Target, a helix-turn-helix type 11 domain-containing protein from Thermodesulfobacteriota: MARKRSRPITKEDVKFVFENYLNMSAAEIAEKLGISKFQVMKIVTELRKRGVNIPKKVGKRENPIDAFVKELKEAGKV
Starting design, an antibody Fv with heavy chain (HC) and light chain (LC), each numbered sequentially from its first residue: VH: EVQLVQSGAEVKKPGASVKVSCKASGYDDDSGYTHWVRQAPGQGLEWMGRIDLEDGDTNYAQKFQGRVTMTRDTSISTAYMELSRLRSDDTAVYYCARMGLAYWGQGTLVTVSS VL: QSVLTQPPSVSEAPRQRVTISCSGSSSNSGRYIIHWYQQLPGKAPKLLIYYNSRRAAGVSDRFSGSKSGTSASLAISGLQSEDEADYYCAASPILRPGTVFGGGTKLTVL

Computed backbone of the complex, before any changes:
């Protein structure tokens, strides 16, 4: 099946993601908005980059790259 | 469209455990949450918790923490809820639901009596 | 122990309009998302309204939801005997995981 083209993200999409991220899975948010799970996660990432405090979901393992960077910082190498 | 089919009614003694299954039929991917909600006779709905079908991550209502275990088997598109140390006030219909509580199973009556 | 308060029952005549209220704790502000469910006797709940005011697929436009501060309402217009059911609000907090149902409201169409 051919991949559906993504639509432009709106302010309302961003608000929906922000307000539901802790209580809906990314897949459920994507379904409700008619966008991809990748687009949902990109919205979360971009919000965090801009200083919006979005807690990480409970039970997720730490990203291995983030874990390594944390070790470097604690050792004073960066 | 996803249909959720739950295991059949069960009768249990106090102190036992029960494990209710919830099978998604038709096409389904292994993403999203399965929620568990119960309803005691003549009472309202009570959210018990949910499981992320993709990675098995769970979140339980505090009332059930330590007594409830939610699992899944993605190879057969099935989620499970196990409630231990049953009491008579655990008698209820237990529902599974998916897609933000939009699709509900038919419910499973669990009766706890001595 | 419900965080969400609903009237135990409401009634109204056929073809009229009814509202069902859902109130949260005023001290916690309205930082949660409200959903509404219909439960016909002997049936599983059915989603009517999600995200405060969005109608679920296939739900008649006779059903509408609104939220203001710590209060939310479900309105049903053009009442029909088939609308006799229990109605539940549910809250999903924005800043923490978990869902809470209100106590439910029995609607009678007289």
């Amino acid at each position: 099946m051919a991949r559906k083209r993504s639509r432009p993200i709106t302010k309302e999409d961003v608000k929906f993601v922000f307000e539901n991220y802790l209580n809906m899975s990314a897949a459920e948010i994507a379904e409700k908005l008619g966008i991809s799970k990748f687009q949902v996660m990109k919205i979360v990432t971009e919000l965090r980059k801009r200083g919006v405090n979005i807690p990480k979901k409970v039970g997720k393992r730490e990203n291995p790259i983030d874990a390594f960077v944390k070790e470097l910082k604690e050792a004073g190498k960066v | 469209e996803v249909q959720l089919v739950q295991s059949g009614a069960e009768v249990k003694k106090p102190g036992a455990s029960v494990k209710v299954s919830c099978k998604a039929s038709g096409y389904d991917d292994d993403s999203g949450y399965t929620h568990w909600v119960r309803q005691a006779p003549g009472q309202g709905l009570e959210w018990m918790g949910r499981i992320d079908l993709e990675d098995g991550d769970t979140n339980y209502a505090q009332k059930f923490q330590g007594r409830v275990t939610m699992t899944r088997d993605t190879s057969i598109s099935t989620a499970y809820m196990e409630l231990s140390r049953l009491r008579s006030d655990d008698t209820a219909v237990y529902y599974c639901a998916r897609m933000g509580l939009a699709y509900w199973g038919q419910g499973t009556l669990v009766t706890v009596s001595s | 122990q419900s965080v969400l308060t609903q009237p135990p029952s409401v009634s109204e005549a056929p073809r009229q309009r009814v509202t069902i209220s859902c109130s949260g704790s005023s001290s916690n502000s309205g930082r949660y998302i409200i959903h509404w469910y219909q439960q016909l006797p002997g049936k599983a709940p059915k989603l009517l309204i999600y995200y405060n005011s969005r109608r679920a697929a296939g739900v008649s436009d006779r059903f509408s939801g609104s939220k203001s501060g710590t209060s939310a309402s479900l309105a049903i217009s053009g009442l029909q005997s088939e609308d006799e059911a229990d109605y539940y609000c549910a809250a999903s907090p924005i800043l923490r995981p978990g869902t809470v149902f209100g106590g439910g409201t029995k609607l009678t169409v007289l």

Every structure and every statement about binding in this note was computed, not measured in an experiment.

Trial 1: LC Y51L

Carrying LC Y51L, the binder was predicted to be much weaker than the starting design, which stayed the best design so far. Tyr51, in CDR-L2, had packed against target Phe16 and Glu19 and hydrogen-bonded to Glu19. With Leu51 the model no longer placed the binder confidently, so no new contacts could be read. Leucine is nonpolar and cannot replace the side-chain hydrogen bond to Glu19, which may have contributed.

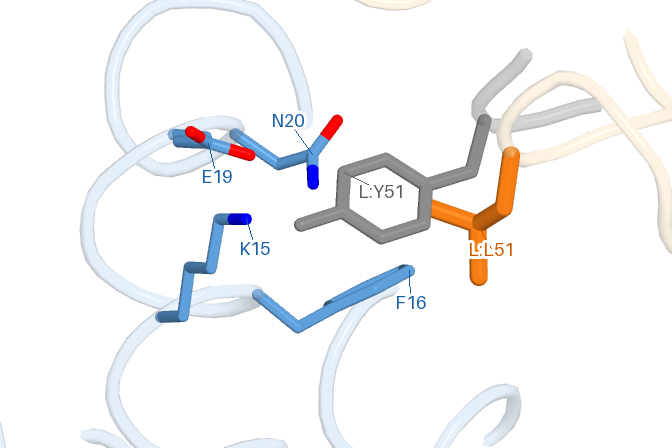
LC Y51L laid onto the earlier design's pose, with the old side chain in gray, the new one in orange and target residues Phe16 and Glu19 among those in blue. These views use one predicted model apiece and draw its polar contacts as dashes; only those that persist from model to model count as bonds in the text.

Trial 2: LC I33H

With LC I33H in place, predicted binding fell sharply, and the substitution was not kept. Ile33, in CDR-L1, had packed on target Glu19. The histidine variant gave no reliable pose, so the fate of that contact is unknown. One plausible reason is that histidine, being more polar than isoleucine, was a poorer fit for a position that had offered a purely nonpolar surface.

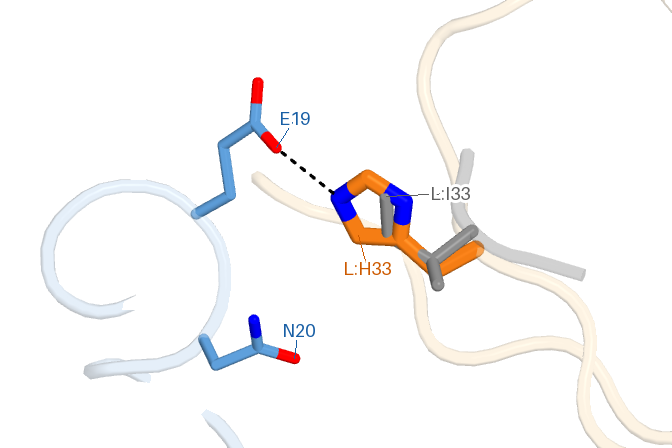
Close-up of LC I33H with target residues Glu19 and Asn20.

Trial 3: LC Y51N

LC Y51N was worth a look, because it was predicted to improve binding to the target. It became the best design so far, and Asn51 was carried forward. The new side chain kept the packing on target Phe16 and the hydrogen bond to Glu19, but no longer packed on Glu19. Elsewhere, the HC Ser31 backbone gained a hydrogen bond to Ser25, and the HC His35 side chain gained one to the backbone of Asn23. In exchange, LC Arg54 lost its packing on Phe16, LC Ser92 its packing on Asn23, and LC Arg96 its backbone hydrogen bond to Asn23. Asparagine is smaller than tyrosine yet still polar, which may have let it keep the Glu19 bond while the heavy chain settled closer.

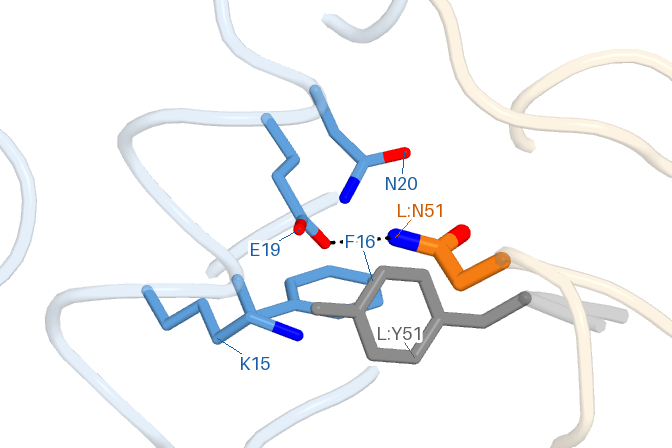
Close-up of LC Y51N with target residues Phe16 and Glu19 among those drawn.

Trial 4: HC D57E

Carrying HC D57E, the binder was probably weaker than the best design so far, so Asp57 was retained. This CDR-H2 residue packed on target Gly59 both before and after the change. LC Arg54 regained packing on Phe16, while the HC Ser31 backbone lost its hydrogen bond to Ser25. The charge was unchanged, so the extra length of glutamate is the likelier cause, perhaps by disturbing the fit beside Gly59.

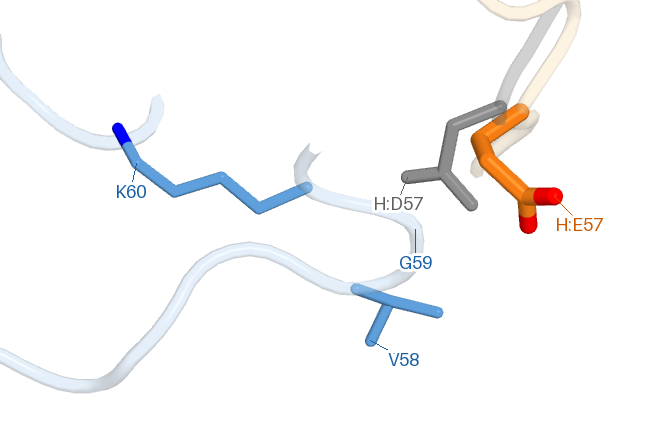
Close-up of HC D57E with target residues Val58, Gly59 and Lys60.

Trial 5: HC A102E

With HC A102E in place, predicted binding rose, and Glu102 was carried forward in the new best design so far. Ala102, in CDR-H3, had made no steady contact with the target. The glutamate formed a salt bridge with target Lys32, and no other contact was seen to change. The attraction between opposite charges is the natural explanation, though it remains an inference.

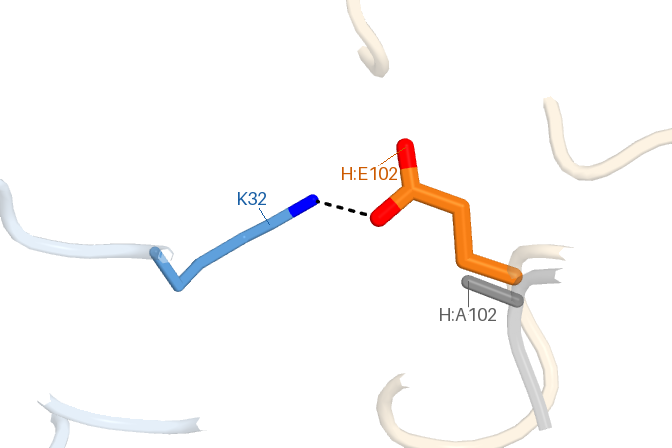
Close-up of HC A102E with target residue Lys32.

Trial 6: HC S31D

HC S31D was worth a look, because it was not predicted to move binding to the target appreciably; Ser31 was kept. In CDR-H1, the serine side chain had only grazed target Ala27. Aspartate packed on Ala27 and formed a salt bridge with Lys37. That lysine had already been paired with HC Glu54 in the starting design, so a second acid nearby may have added little.

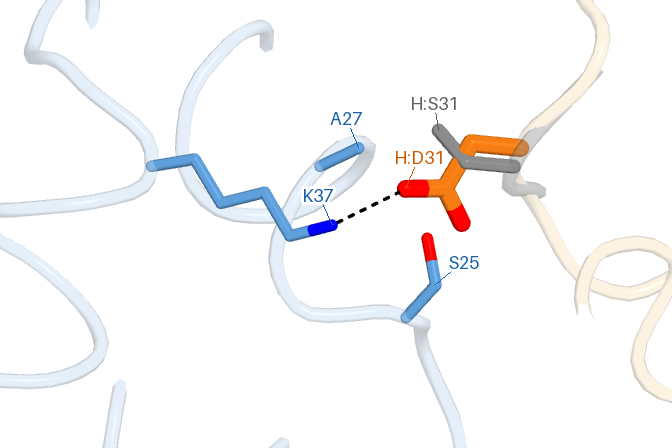
Close-up of HC S31D with target residues Ser25, Ala27 and Lys37.

Trial 7: HC G100R

Carrying HC G100R, the binder was probably no different from the best design so far, and Gly100 stayed. This CDR-H3 glycine had only light contact with target Asn23, Met24 and Glu28. Arginine packed on Met24, and the LC Arg96 backbone gained a hydrogen bond to Asn23, but the HC Met99 backbone lost its hydrogen bond to Glu28. The gains and the loss may simply have offset one another.

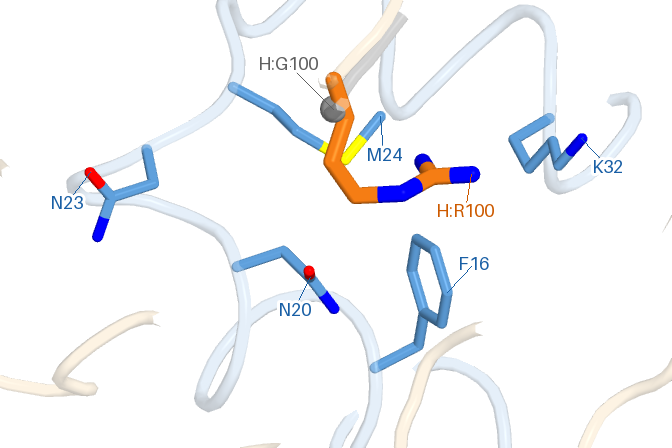
Close-up of HC G100R with target residues Asn23 and Met24 among those drawn.

Trial 8: LC L95W

With LC L95W in place, predicted binding fell, and Leu95 was retained. The leucine, in CDR-L3, had lightly touched target Leu22, Asn53 and Pro55. Tryptophan touched Leu22 and Pro55 just as lightly and lost Asn53. Its much larger side chain therefore won no firm contact, which may mean that it was not well accommodated here.

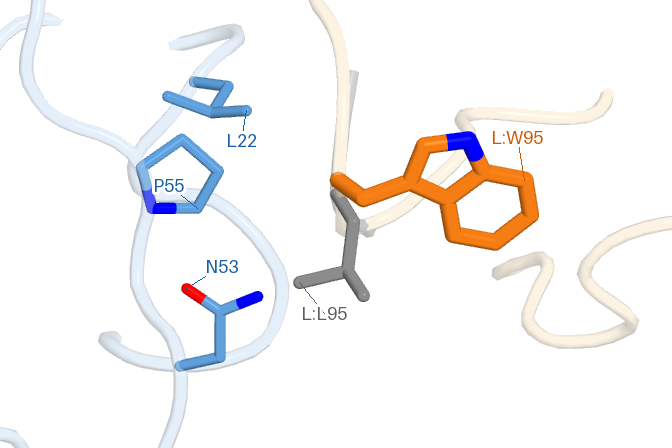
Close-up of LC L95W with target residues Leu22, Asn53 and Pro55.

Trial 9: LC S92R

LC S92R was worth a look, because it was predicted to impair binding to the target; the best design so far kept Ser92. This CDR-L3 serine had made only slight contact with target Asn23. The arginine reached Asn20 and hydrogen-bonded to it. On contacts alone this looks like a gain, so they do not explain the weaker prediction.

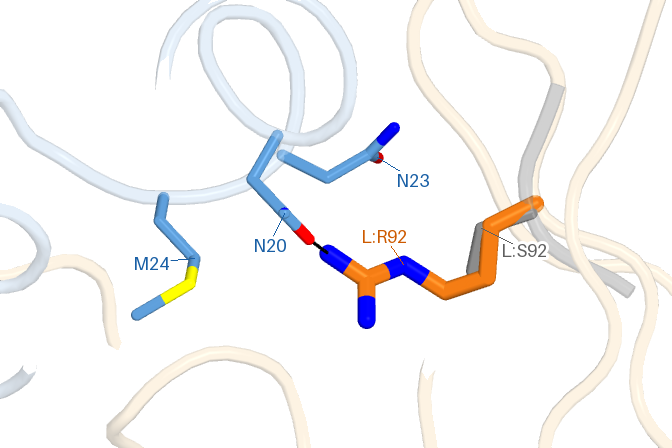
Close-up of LC S92R with target residues Asn20, Asn23 and Met24.

Trial 10: LC N51H

Carrying LC N51H, the binder was predicted to be much weaker than the best design so far, and Asn51 was kept. Histidine retained the packing on target Phe16 and the hydrogen bond to Glu19, and added packing on Glu19. The LC Arg96 backbone also gained a hydrogen bond to Asn23. None of these contacts accounts for so large a drop, and the cause remains open.

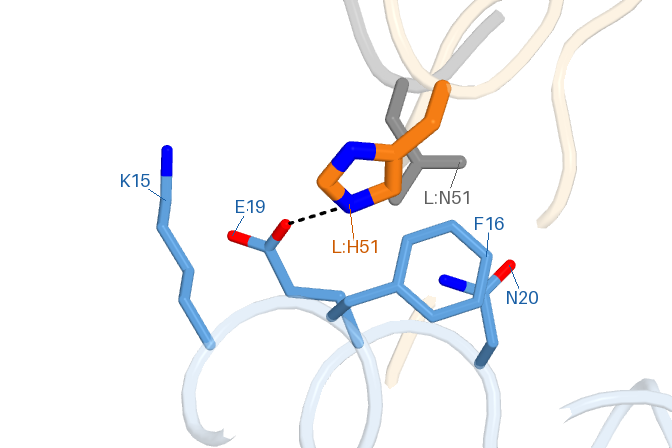
Close-up of LC N51H with target residues Phe16 and Glu19 among those drawn.

Trial 11: HC M99R

With HC M99R in place, predicted binding stayed about level, and Met99 was retained. In CDR-H3, the methionine had packed on target Glu28 and Glu31, with a backbone hydrogen bond to Glu28. Arginine kept the packing on Glu31 and added a salt bridge to it, but lost both Glu28 contacts and brought its positive charge close to Lys32. LC Ser92 and the LC Arg96 backbone each gained a contact with Asn23. Attraction to Glu31 may have been offset by repulsion from Lys32.

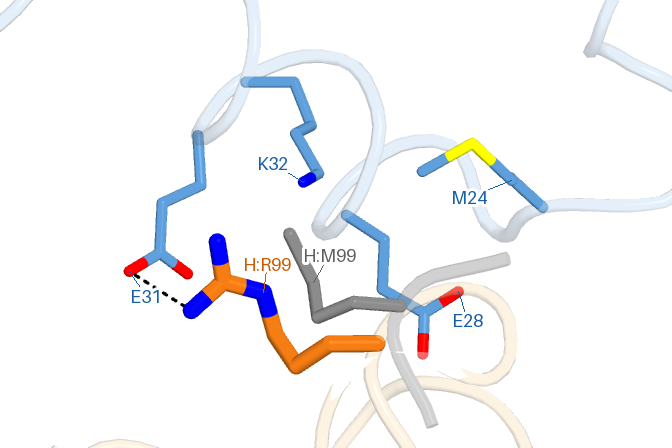
Close-up of HC M99R with target residues Met24, Glu28, Glu31 and Lys32.

Trial 12: HC Y33D

HC Y33D was worth a look, because it was predicted to impair binding to the target severely; Tyr33 stayed. This CDR-H1 tyrosine had packed on target Asn23, Met24 and Ser25, hydrogen-bonded to Lys57 and made a backbone hydrogen bond to Glu28. With aspartate, the model found no pose it could trust. The short acid lacks the aromatic ring that had covered the three loop residues, a likely part of the loss.

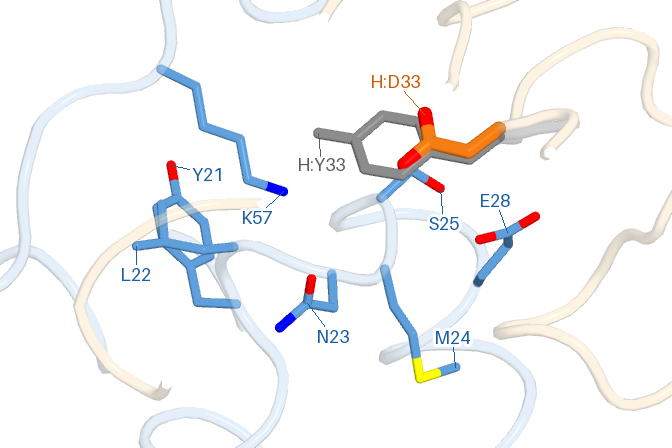
Close-up of HC Y33D with target residues Met24, Glu28 and Lys57 among those drawn.

Trial 13: LC R96V

Carrying LC R96V, the binder was probably no different from the best design so far, and Arg96 was kept. The arginine, in CDR-L3, had only brushed target Leu22 and Asn23, and valine did the same. The neighboring LC Pro93 backbone lost its hydrogen bond to Asn23. Since the arginine side chain had made no firm contact, removing its charge may have cost little.

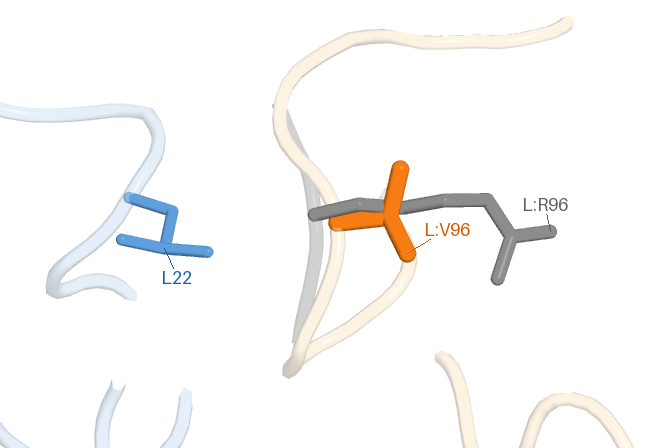
Close-up of LC R96V with target residue Leu22.

Trial 14: LC I94Y

With LC I94Y in place, predicted binding stayed about level, and Ile94 was retained. Both the isoleucine and the tyrosine, in CDR-L3, packed on target Phe18 and Glu19, while LC Ser92 gained packing on Asn23. Either side chain can offer nonpolar surface to Phe18, which may be why the exchange mattered so little.

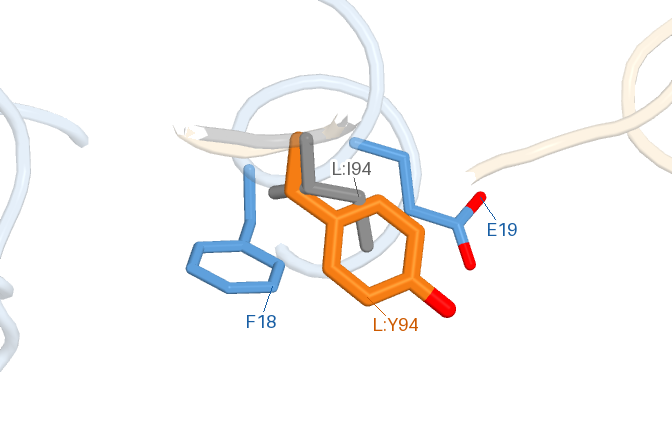
Close-up of LC I94Y with target residues Phe18 and Glu19.

Trial 15: LC G98T

LC G98T was worth a look, because it was predicted to impair binding to the target; Gly98 was kept. The backbone of this CDR-L3 residue hydrogen-bonded to target Asn23 before and after the change, so the listed contacts do not explain the decline. Glycine is the most flexible residue, and losing that freedom may have strained the loop.

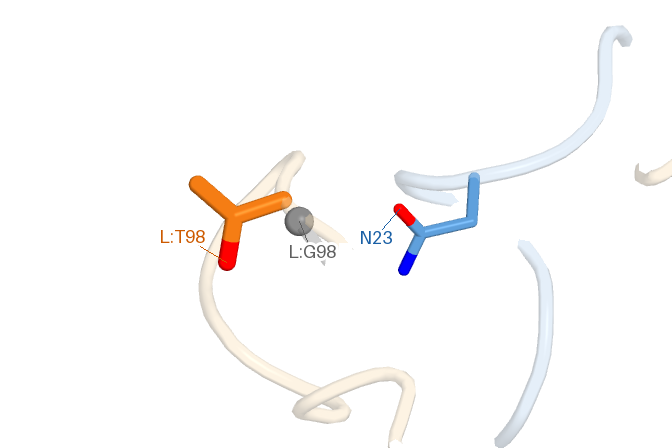
Close-up of LC G98T with target residue Asn23.

Trial 16: LC L95Y

Carrying LC L95Y, the binder was probably no different from the best design so far, which kept Leu95. Where leucine had touched target Leu22, Asn53 and Pro55 lightly, tyrosine packed on Phe18, Asn53 and Pro55. The HC Arg50 side chain also gained a hydrogen bond to the backbone of Leu22, and the LC Arg96 backbone gained one to Asn23. Why these additions brought no predicted benefit is not evident from the contacts.

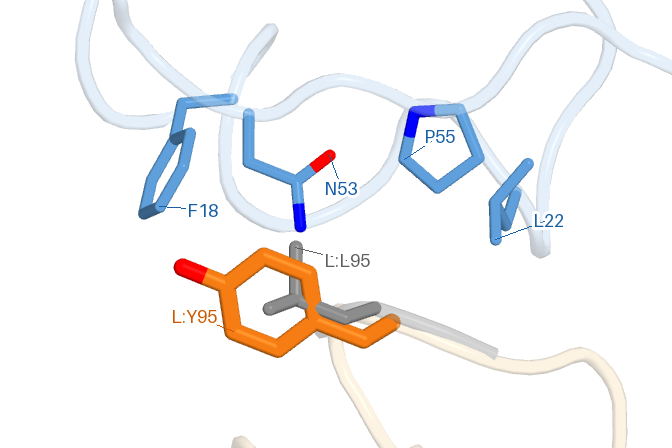
Close-up of LC L95Y with target residues Phe18, Leu22, Asn53 and Pro55.

Trial 17: HC Y33E

With HC Y33E in place, predicted binding fell sharply, and Tyr33 was again retained. The tyrosine's packing on target Asn23, Met24 and Ser25 and its hydrogen bonds to Glu28 and Lys57 could not be traced in the variant, which had no dependable pose. Glutamate is longer than aspartate but equally lacks an aromatic ring, consistent with the result of HC Y33D.

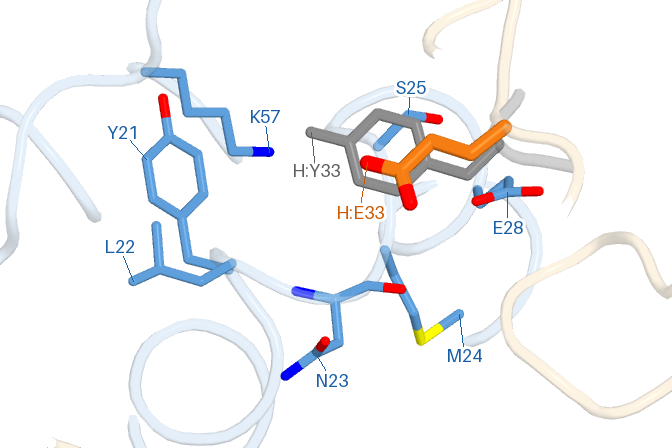
HC Y33E laid onto the earlier design's pose, with target residues Met24, Glu28 and Lys57 among those drawn.

Trial 18: HC R50F

HC R50F was worth a look, because it was predicted to improve binding to the target, and Phe50 entered the best design so far. Arg50, in CDR-H2, had made no steady contact. Phenylalanine touched target Leu22 and Asn23, though only lightly, and LC Leu95 now packed on Asn53. An uncharged aromatic side chain may suit the surroundings of Leu22 better than arginine, but such slight contacts explain the gain only in part.

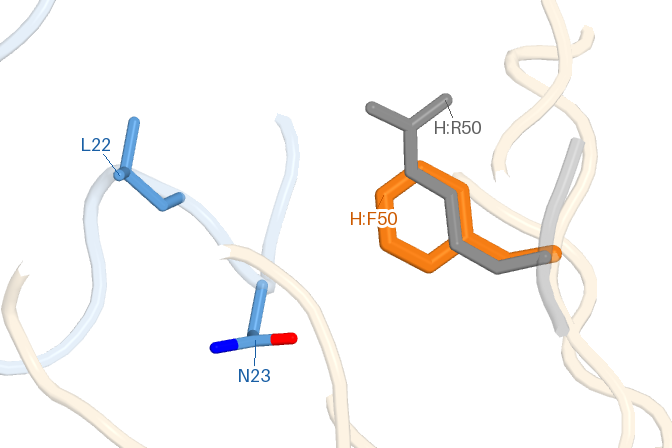
Close-up of HC R50F with target residues Leu22 and Asn23.

Final design

The design from trial 18 was the best overall. It differed from the start by LC Y51N, HC A102E and HC R50F, and was predicted to bind far better, with moderate confidence in its modelled interface.

Final design, HC and LC: VH: EVQLVQSGAEVKKPGASVKVSCKASGYDDDSGYTHWVRQAPGQGLEWMGFIDLEDGDTNYAQKFQGRVTMTRDTSISTAYMELSRLRSDDTAVYYCARMGLEYWGQGTLVTVSS VL: QSVLTQPPSVSEAPRQRVTISCSGSSSNSGRYIIHWYQQLPGKAPKLLIYNNSRRAAGVSDRFSGSKSGTSASLAISGLQSEDEADYYCAASPILRPGTVFGGGTKLTVL

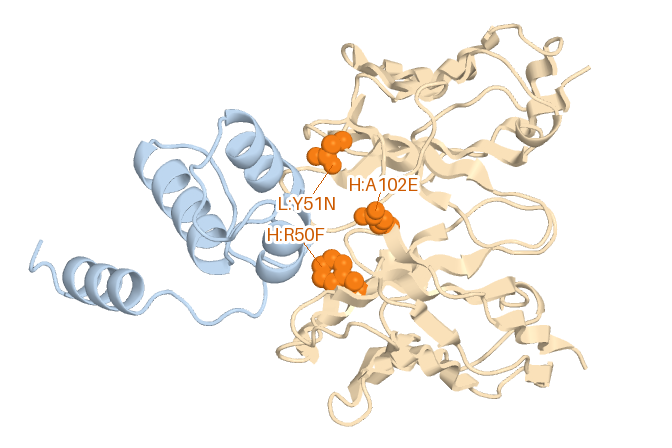
The whole final complex, with the target in pale blue, the binder in pale orange and the side chains that differ from the start as orange spheres.

What this target favors in a binder

The predictions favor a tyrosine at HC 33, where it packs across Asn23, Met24 and Ser25 and bonds to Glu28 and Lys57. Both acids tried there were severely damaging. At LC 51, beside Phe16 and Glu19, they favor asparagine: tyrosine was weaker, and leucine and histidine far weaker. A hydrogen bond to Glu19 was therefore not sufficient, since histidine kept it. Isoleucine is preferred to histidine at LC 33.

The target's lysines favor acidic partners, but selectively. Glutamate at HC 102 helped as it met Lys32, whereas aspartate at HC 31 gained nothing from meeting Lys37. In the final model, HC Glu54 pairs with Lys37, and HC Asp52 and Asp55 with Lys60; these three were never varied, so their value is only inferred. At HC 57, next to Gly59, aspartate is favored over the longer glutamate.

Phenylalanine is favored over arginine at HC 50, though its contacts are faint. In CDR-L3, whose backbone makes several hydrogen bonds to Asn23, the predictions favor keeping Ser92 and Gly98 over arginine and threonine. Leu95 tolerated tyrosine but not tryptophan. The single changes tried at LC 94, LC 96, HC 99 and HC 100 made little difference, so those positions look more permissive. Above all, an added contact was no guarantee of better predicted binding.